# Side-chain changes in a minibinder against a GAF domain-containing protein

The target was a GAF domain-containing protein from Verrucomicrobiota.

Target sequence: MSMMKTTTCKDLQAIGAFVLAGGCTKSRIKQVAEMIRAARNYRWVGIYKIAKKEFAIVSETGDEPPAYPRFPITQGLCGAVLETGKPIIVGDVHKDPRYLPTFHTTRSEIIVPMTNNHKHIVGMLDAESDKLNAFGDEDRQFLERAAGLIAHCLV

Starting binder sequence: MLKELVKPFMKGVEAGKTFPSEEEYIEFSDRVMKALETEEDIEVARPALIFVLVMEVTLSSYDASKRVKRRVAEAKEAVKRALDRIGRKLRQ

All structures and binding outcomes described here were computed predictions, not measurements.

## Binder helix 3 and the target's helical face

Trial 1 made the change P47K in binder helix 3, and its predicted effect on binding was favorable. Proline had only grazed target L20, whereas lysine packed against it. The long hydrocarbon stem of lysine probably covered the leucine better, and removing proline may also have steadied the helix. K47 was carried forward into the parent sequence, the best design so far.

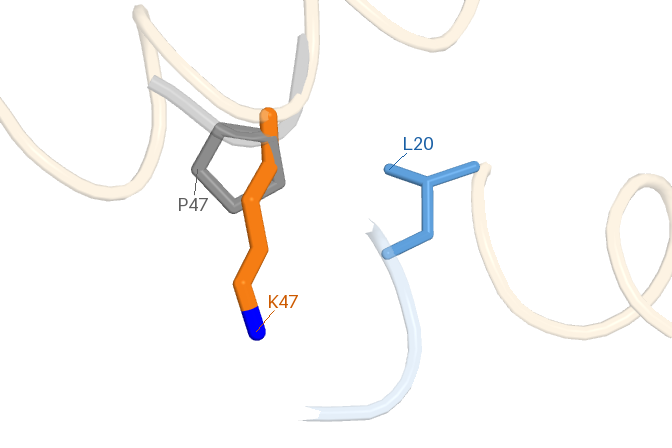
P47K beside target L20, with the old side chain in gray, the new one in orange and target residues in blue. These views use one predicted model apiece and draw its polar contacts as dashes; only those that persist from model to model count as bonds in the text.

Trial 2 combined L53H and S61M, and the variant's computed affinity fell far below that of the parent sequence. On helix 3, L53 had rested on target L149 and S61 on target C9, but the variant could not be placed reliably. A polar ring against leucine or extra bulk near the cysteine could each have been responsible. Neither change was kept.

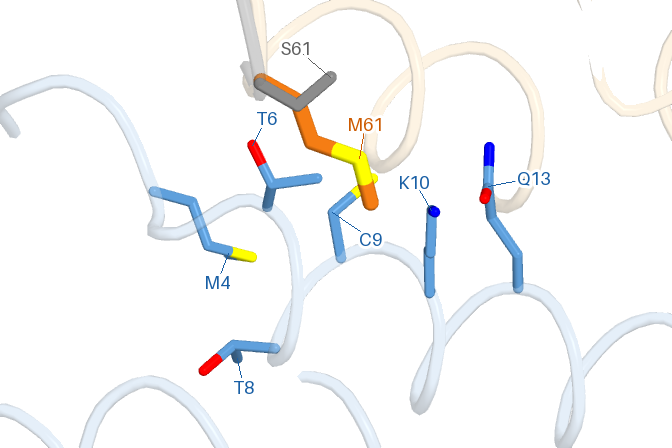
S61M, with the variant laid onto the earlier design's pose, near target M4, T6, C9 and Q13.

In trial 3, introducing I50F into the parent sequence produced a large predicted loss in binding. Binder I50 had nestled among target G16, V19, L20, L149 and H152, and with phenylalanine no dependable binding arrangement emerged. The rigid ring was probably too large for this hydrophobic hollow, and I50 stayed.

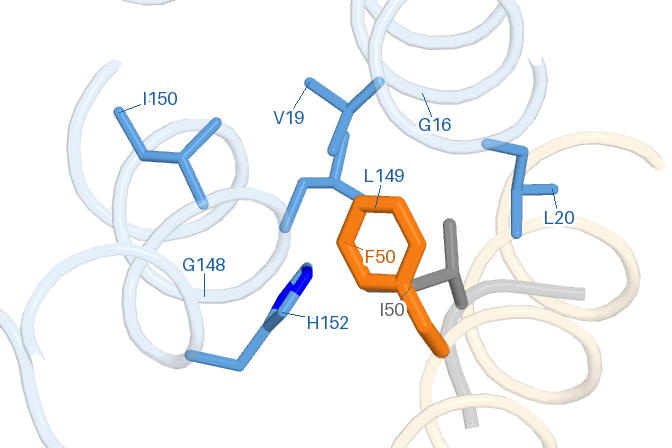
I50F among target G16, V19, L20, L149 and H152.

Trial 4 paired V54A with D63R, and the modelled effect on binding was strongly detrimental. V54 of helix 3 had lain against target Q13 and G16, while binder loop residue D63 had only brushed target M3. The variant's position on the target was uncertain. Alanine may have left a gap over the glycine, although the arginine could also have contributed. Both changes were dropped.

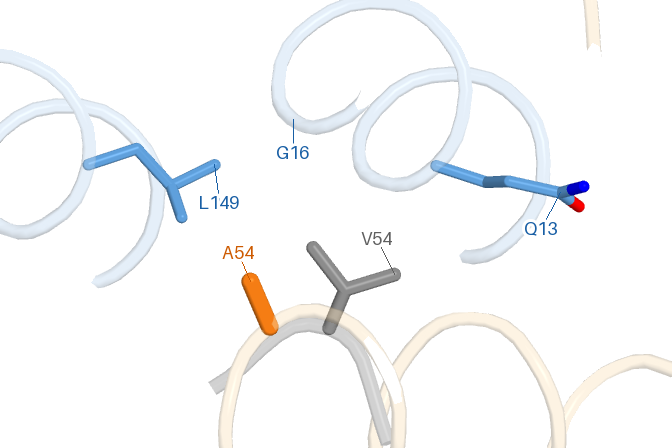
V54A with target Q13, G16 and L149.

In trial 5, the L53Y variant's computed affinity declined relative to the parent sequence. Tyrosine kept the leucine's contact with target L149, reached target R145 and G148, and hydrogen-bonded to the R145 backbone. However, binder I50 lost target G16 and L149, and binder K47 lost target L20. The ring seemed to gain its contacts at the expense of its neighbors' packing, and L53 was retained.

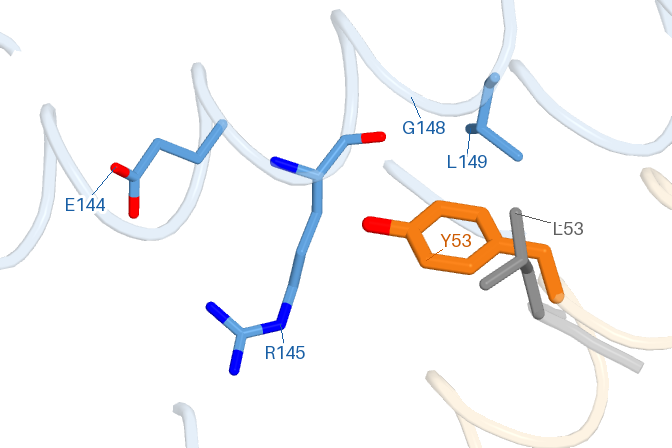
L53Y with target E144, R145, G148 and L149.

Introduced in trial 6, I50L produced a predicted loss in binding. Leucine still met target V19, L20, L149 and H152, but no longer G16. Binder L53 also left target L149, and binder V57 left target C9, although binder S60 gained a hydrogen bond to target R145. Leucine and isoleucine are the same size, so the position of the branch probably mattered. The change was discarded.

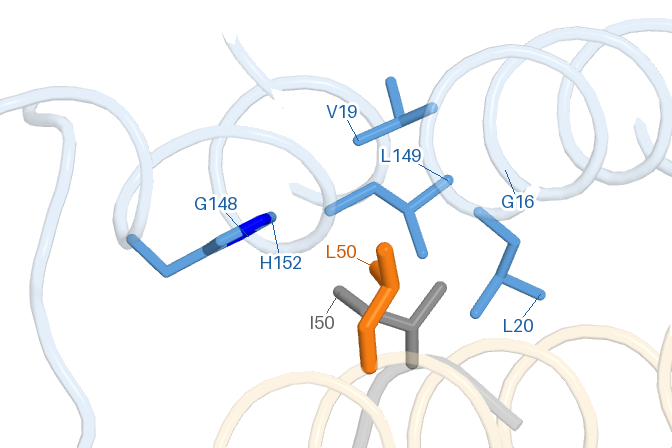
I50L surrounded by target G16, V19, L20, L149 and H152.

In trial 7, the predicted effect of T58Q on binding was favorable. Threonine at this helix 3 position had hydrogen-bonded to target Q13, and glutamine kept such a bond while also packing against that residue. The longer side chain apparently suited its polar partner, even though binder V13 lost touch with target Q13. Q58 joined the parent sequence.

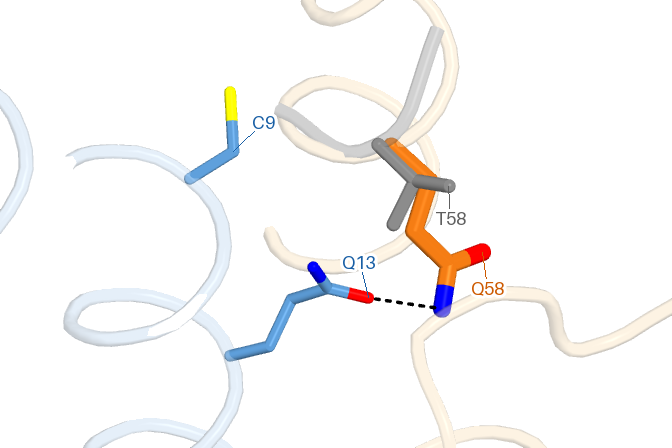
T58Q beside target C9 and Q13.

Trial 8 combined I50V and V57I, and computed affinity improved over the parent sequence. Binder V50 held target G16, V19 and L20 but gave up L149 and H152. Binder I57 kept target C9 and L12 and added M4 and L149, while binder F19 also reached target C9. Growth at one position may have complemented shrinkage at the other, but neither change was tested alone. Both were carried forward.

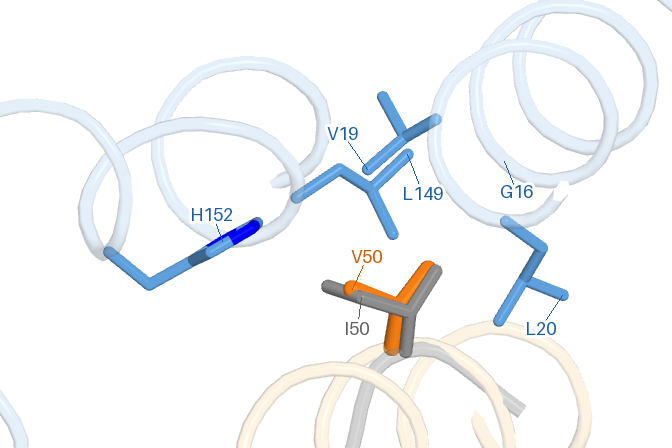
I50V with target G16, V19, L20, L149 and H152.

Introduced in trial 9, F51Y produced a loss in modelled binding. Both rings on helix 3 made only glancing contact with target L20, so the contacts did not explain the result. F51 stayed.

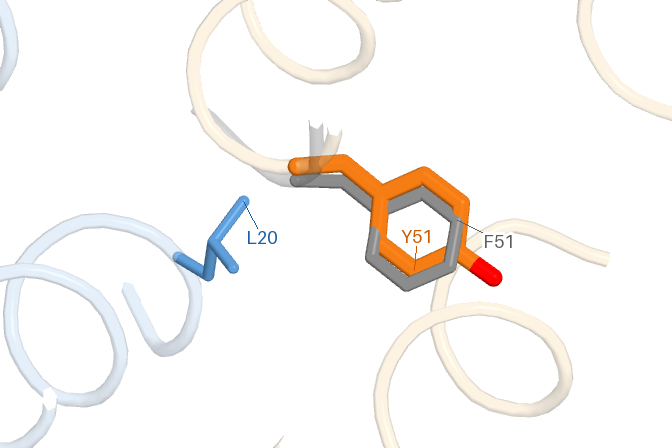
F51Y next to target L20.

Trial 10 made V50F and V54K together, and the predicted effect on binding was severely detrimental. Binder V50 had covered target G16, V19 and L20, with binder V54 lightly touching target Q13, G16 and L149. No trustworthy complex was obtained. Phenylalanine at position 50 had already fared badly alone, and a long, charged lysine may have added to the crowding. The pair was dropped.

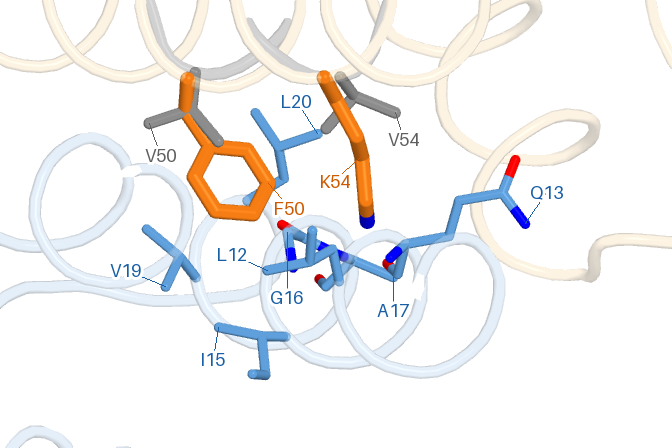
V50F and V54K, with the variant laid onto the earlier design's pose, near target Q13, G16, V19 and L20.

## The flanking helices and binder loop

In trial 11, the variant with F51K and D84F declined in computed affinity relative to the parent sequence. Binder K51 packed against target L20, which F51 had hardly reached. On helix 4, F84 stayed against target H118 but lacked the aspartate's hydrogen bond to it. That loss or the new charge near a hydrophobic patch could have mattered, and the trial did not separate them. Neither change was kept.

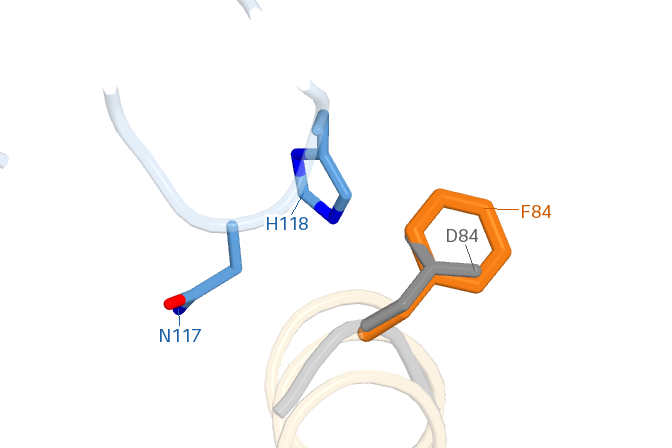
D84F with target N117 and H118.

Introduced together in trial 12, V13M and V50L produced a large predicted loss in binding. On helix 1, M13 exchanged the valine's contact with target Q13 for A17 and L20. Binder L50 kept target L20 but traded G16 and V19 for L149 and H152. Binder M10 also lost target A17, and binder K47 lost its hydrogen bond to the target L20 backbone. Leucine again missed the glycine, though methionine may have shared the blame by displacing neighbors. Both were discarded.

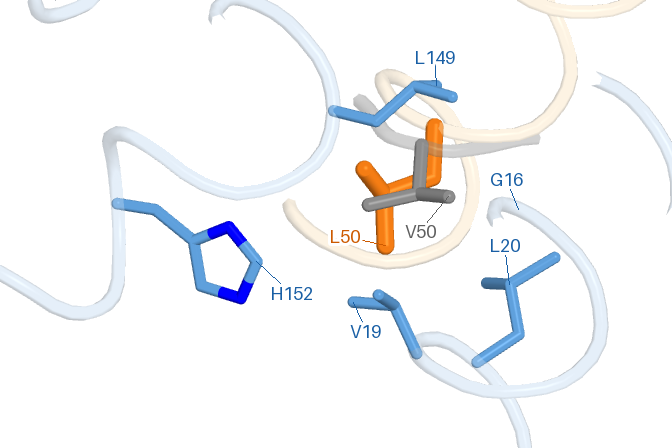
V50L among target G16, V19, L20, L149 and H152.

In trial 13, the modelled effect of S21N on binding was detrimental. Neither residue in this binder loop touched the target consistently, yet binder F19 lost target C9 and binder I57 lost target M4. Direct contacts offered no explanation, though a shift in loop shape was possible. S21 was retained.

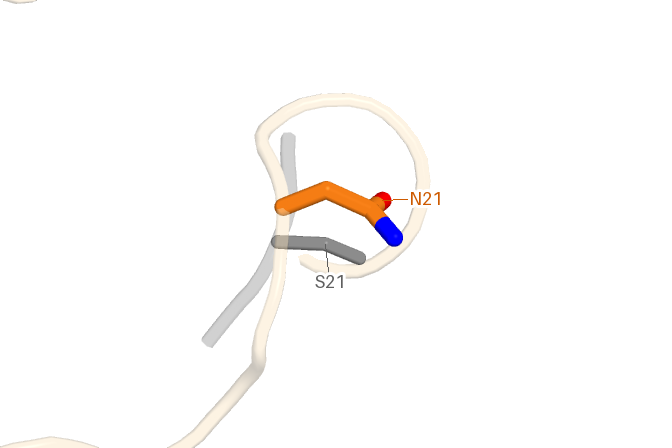
S21N, with no target residue close enough to be drawn.

## The end of helix 3 and the target's N-terminus

Trial 14 combined S60W and S61L, and computed affinity dropped far below that of the parent sequence. Binder S60 had made a backbone-to-backbone hydrogen bond with target M4 and also hydrogen-bonded to target R145. Tryptophan replaced these with a backbone hydrogen bond to target K5 and packing against K5, T8 and R145. Binder L61 kept target C9 and added M1 and T6. The bulkier pair touched more of the target but probably disturbed a close backbone fit, and was not kept.

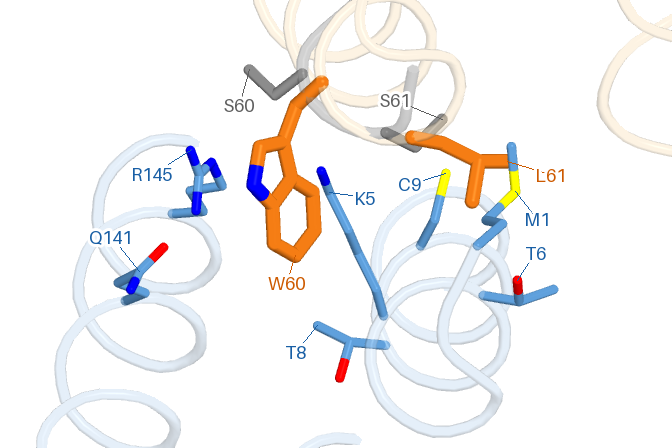
S60W and S61L with target M1, K5, T6, T8, C9 and R145.

In trial 15, introducing I57V and S61P produced a steep loss in predicted binding. Binder V57 retained target C9 and L12 but not M4 or L149. Binder P61 still met target C9, but the backbone bond between binder S60 and target M4 disappeared. Proline lacks a backbone NH and may have distorted the helix, while valine thinned the packing. Their shares were unresolved, and both were dropped.

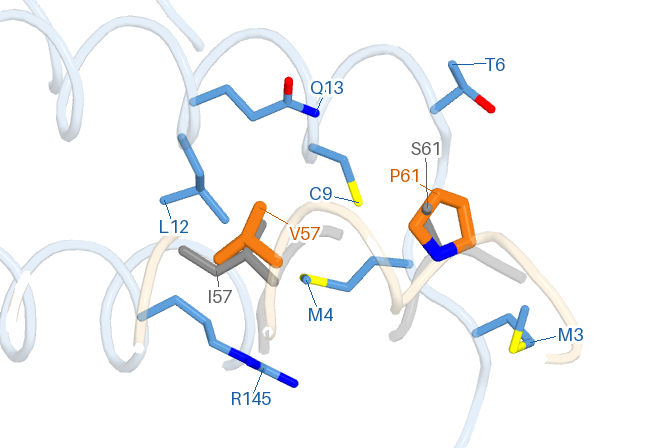
I57V and S61P near target M4, C9, L12 and Q13.

Trial 16 tested S61L alone, and its predicted effect on binding was strongly detrimental. Leucine added target T6 to the serine's contact with target C9, but binder S60 lost its hydrogen bond to target R145, and binder F19 left target C9. This suggested that the site had little room, consistent with the earlier paired changes there. S61 stayed.

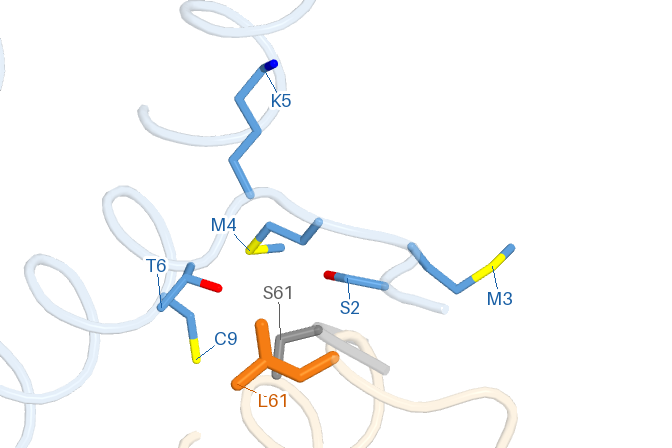
S61L with target M3, M4, K5, T6 and C9.

## Around target L20 and H118

In trial 17, the variant with M10L and F51M improved greatly in computed affinity over the parent sequence. On helix 1, L10 kept the methionine's contacts with target A17 and L20 and added A21. Binder M51 settled onto target L20, which the phenylalanine had only skimmed, and binder F9 joined it there. Closer hydrophobic packing around this leucine plausibly outweighed the loss of binder F19 from target C9 and binder I57 from target M4. Both changes were carried forward, and neither could be credited alone.

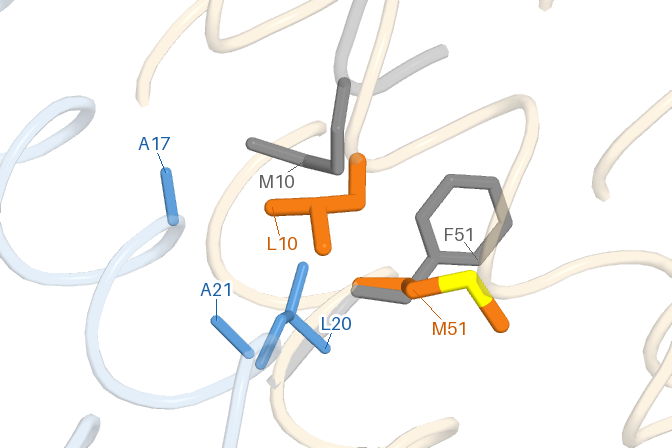
M10L and F51M with target A17, L20 and A21.

Introduced in trial 18, D84L produced essentially no net change in predicted binding. Leucine still lay against target H118 but could not form the aspartate's hydrogen bond. Binder K80 lost its contacts with target N117, while binder K47 gained a hydrogen bond to the target G22 backbone. These shifts may have balanced, and the bond to the histidine appeared dispensable. The parent sequence kept D84.

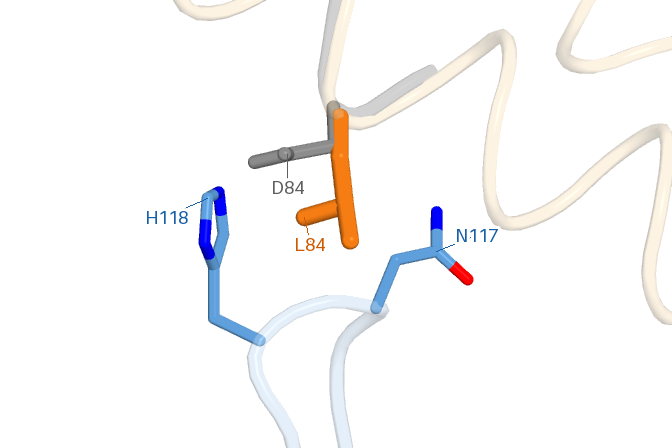
D84L beside target N117 and H118.

## The whole interface

The best design came from trial 17 and carried M10L, P47K, I50V, F51M, V57I and T58Q. Its predicted binding was far better than that of the start, and its interface was modelled with confidence.

Final binder sequence: MLKELVKPFLKGVEAGKTFPSEEEYIEFSDRVMKALETEEDIEVARKALVMVLVMEIQLSSYDASKRVKRRVAEAKEAVKRALDRIGRKLRQ

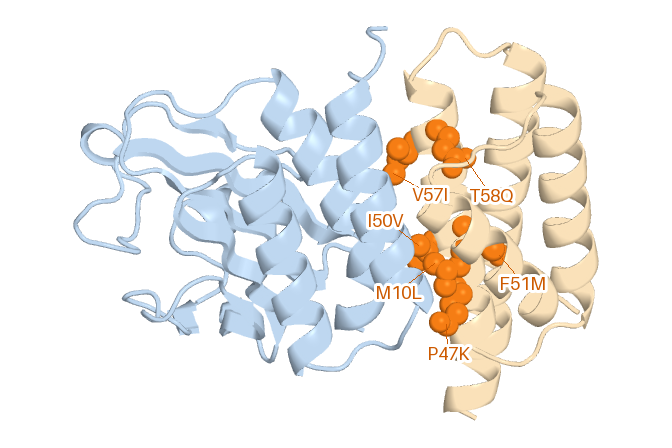
The whole final complex, with the target in pale blue, the binder in pale orange and side chains that differ from the start as orange spheres.

The predictions favored a binder whose helix 3 laid moderately sized hydrophobic side chains along the target's helices. That meant a beta-branched residue at binder position 50 over target G16, V19 and L20, valine at 54 over target G16, and leucine at 53 against target L149. Isoleucine at 57, paired with valine at 50, spanned target C9, L12 and L149. Target L20 was best enclosed by binder F9, L10, M51 and K47. Toward the edges, the predictions favored glutamine at binder position 58 against target Q13 and serines at 60 and 61 beside target M4 and C9, while position 84 accepted aspartate or leucine against target H118.

They disfavored phenylalanine or leucine at binder position 50, tyrosine at 51 or 53, leucine at 61 and asparagine at 21. Alanine or lysine at 54, tryptophan at 60 and methionine or proline at 61 also appeared in poorly faring variants, though only alongside other changes. Overall, the predictions favored added contact where it preserved the close fit over target G16 and the hydrogen bonds made by binder S60.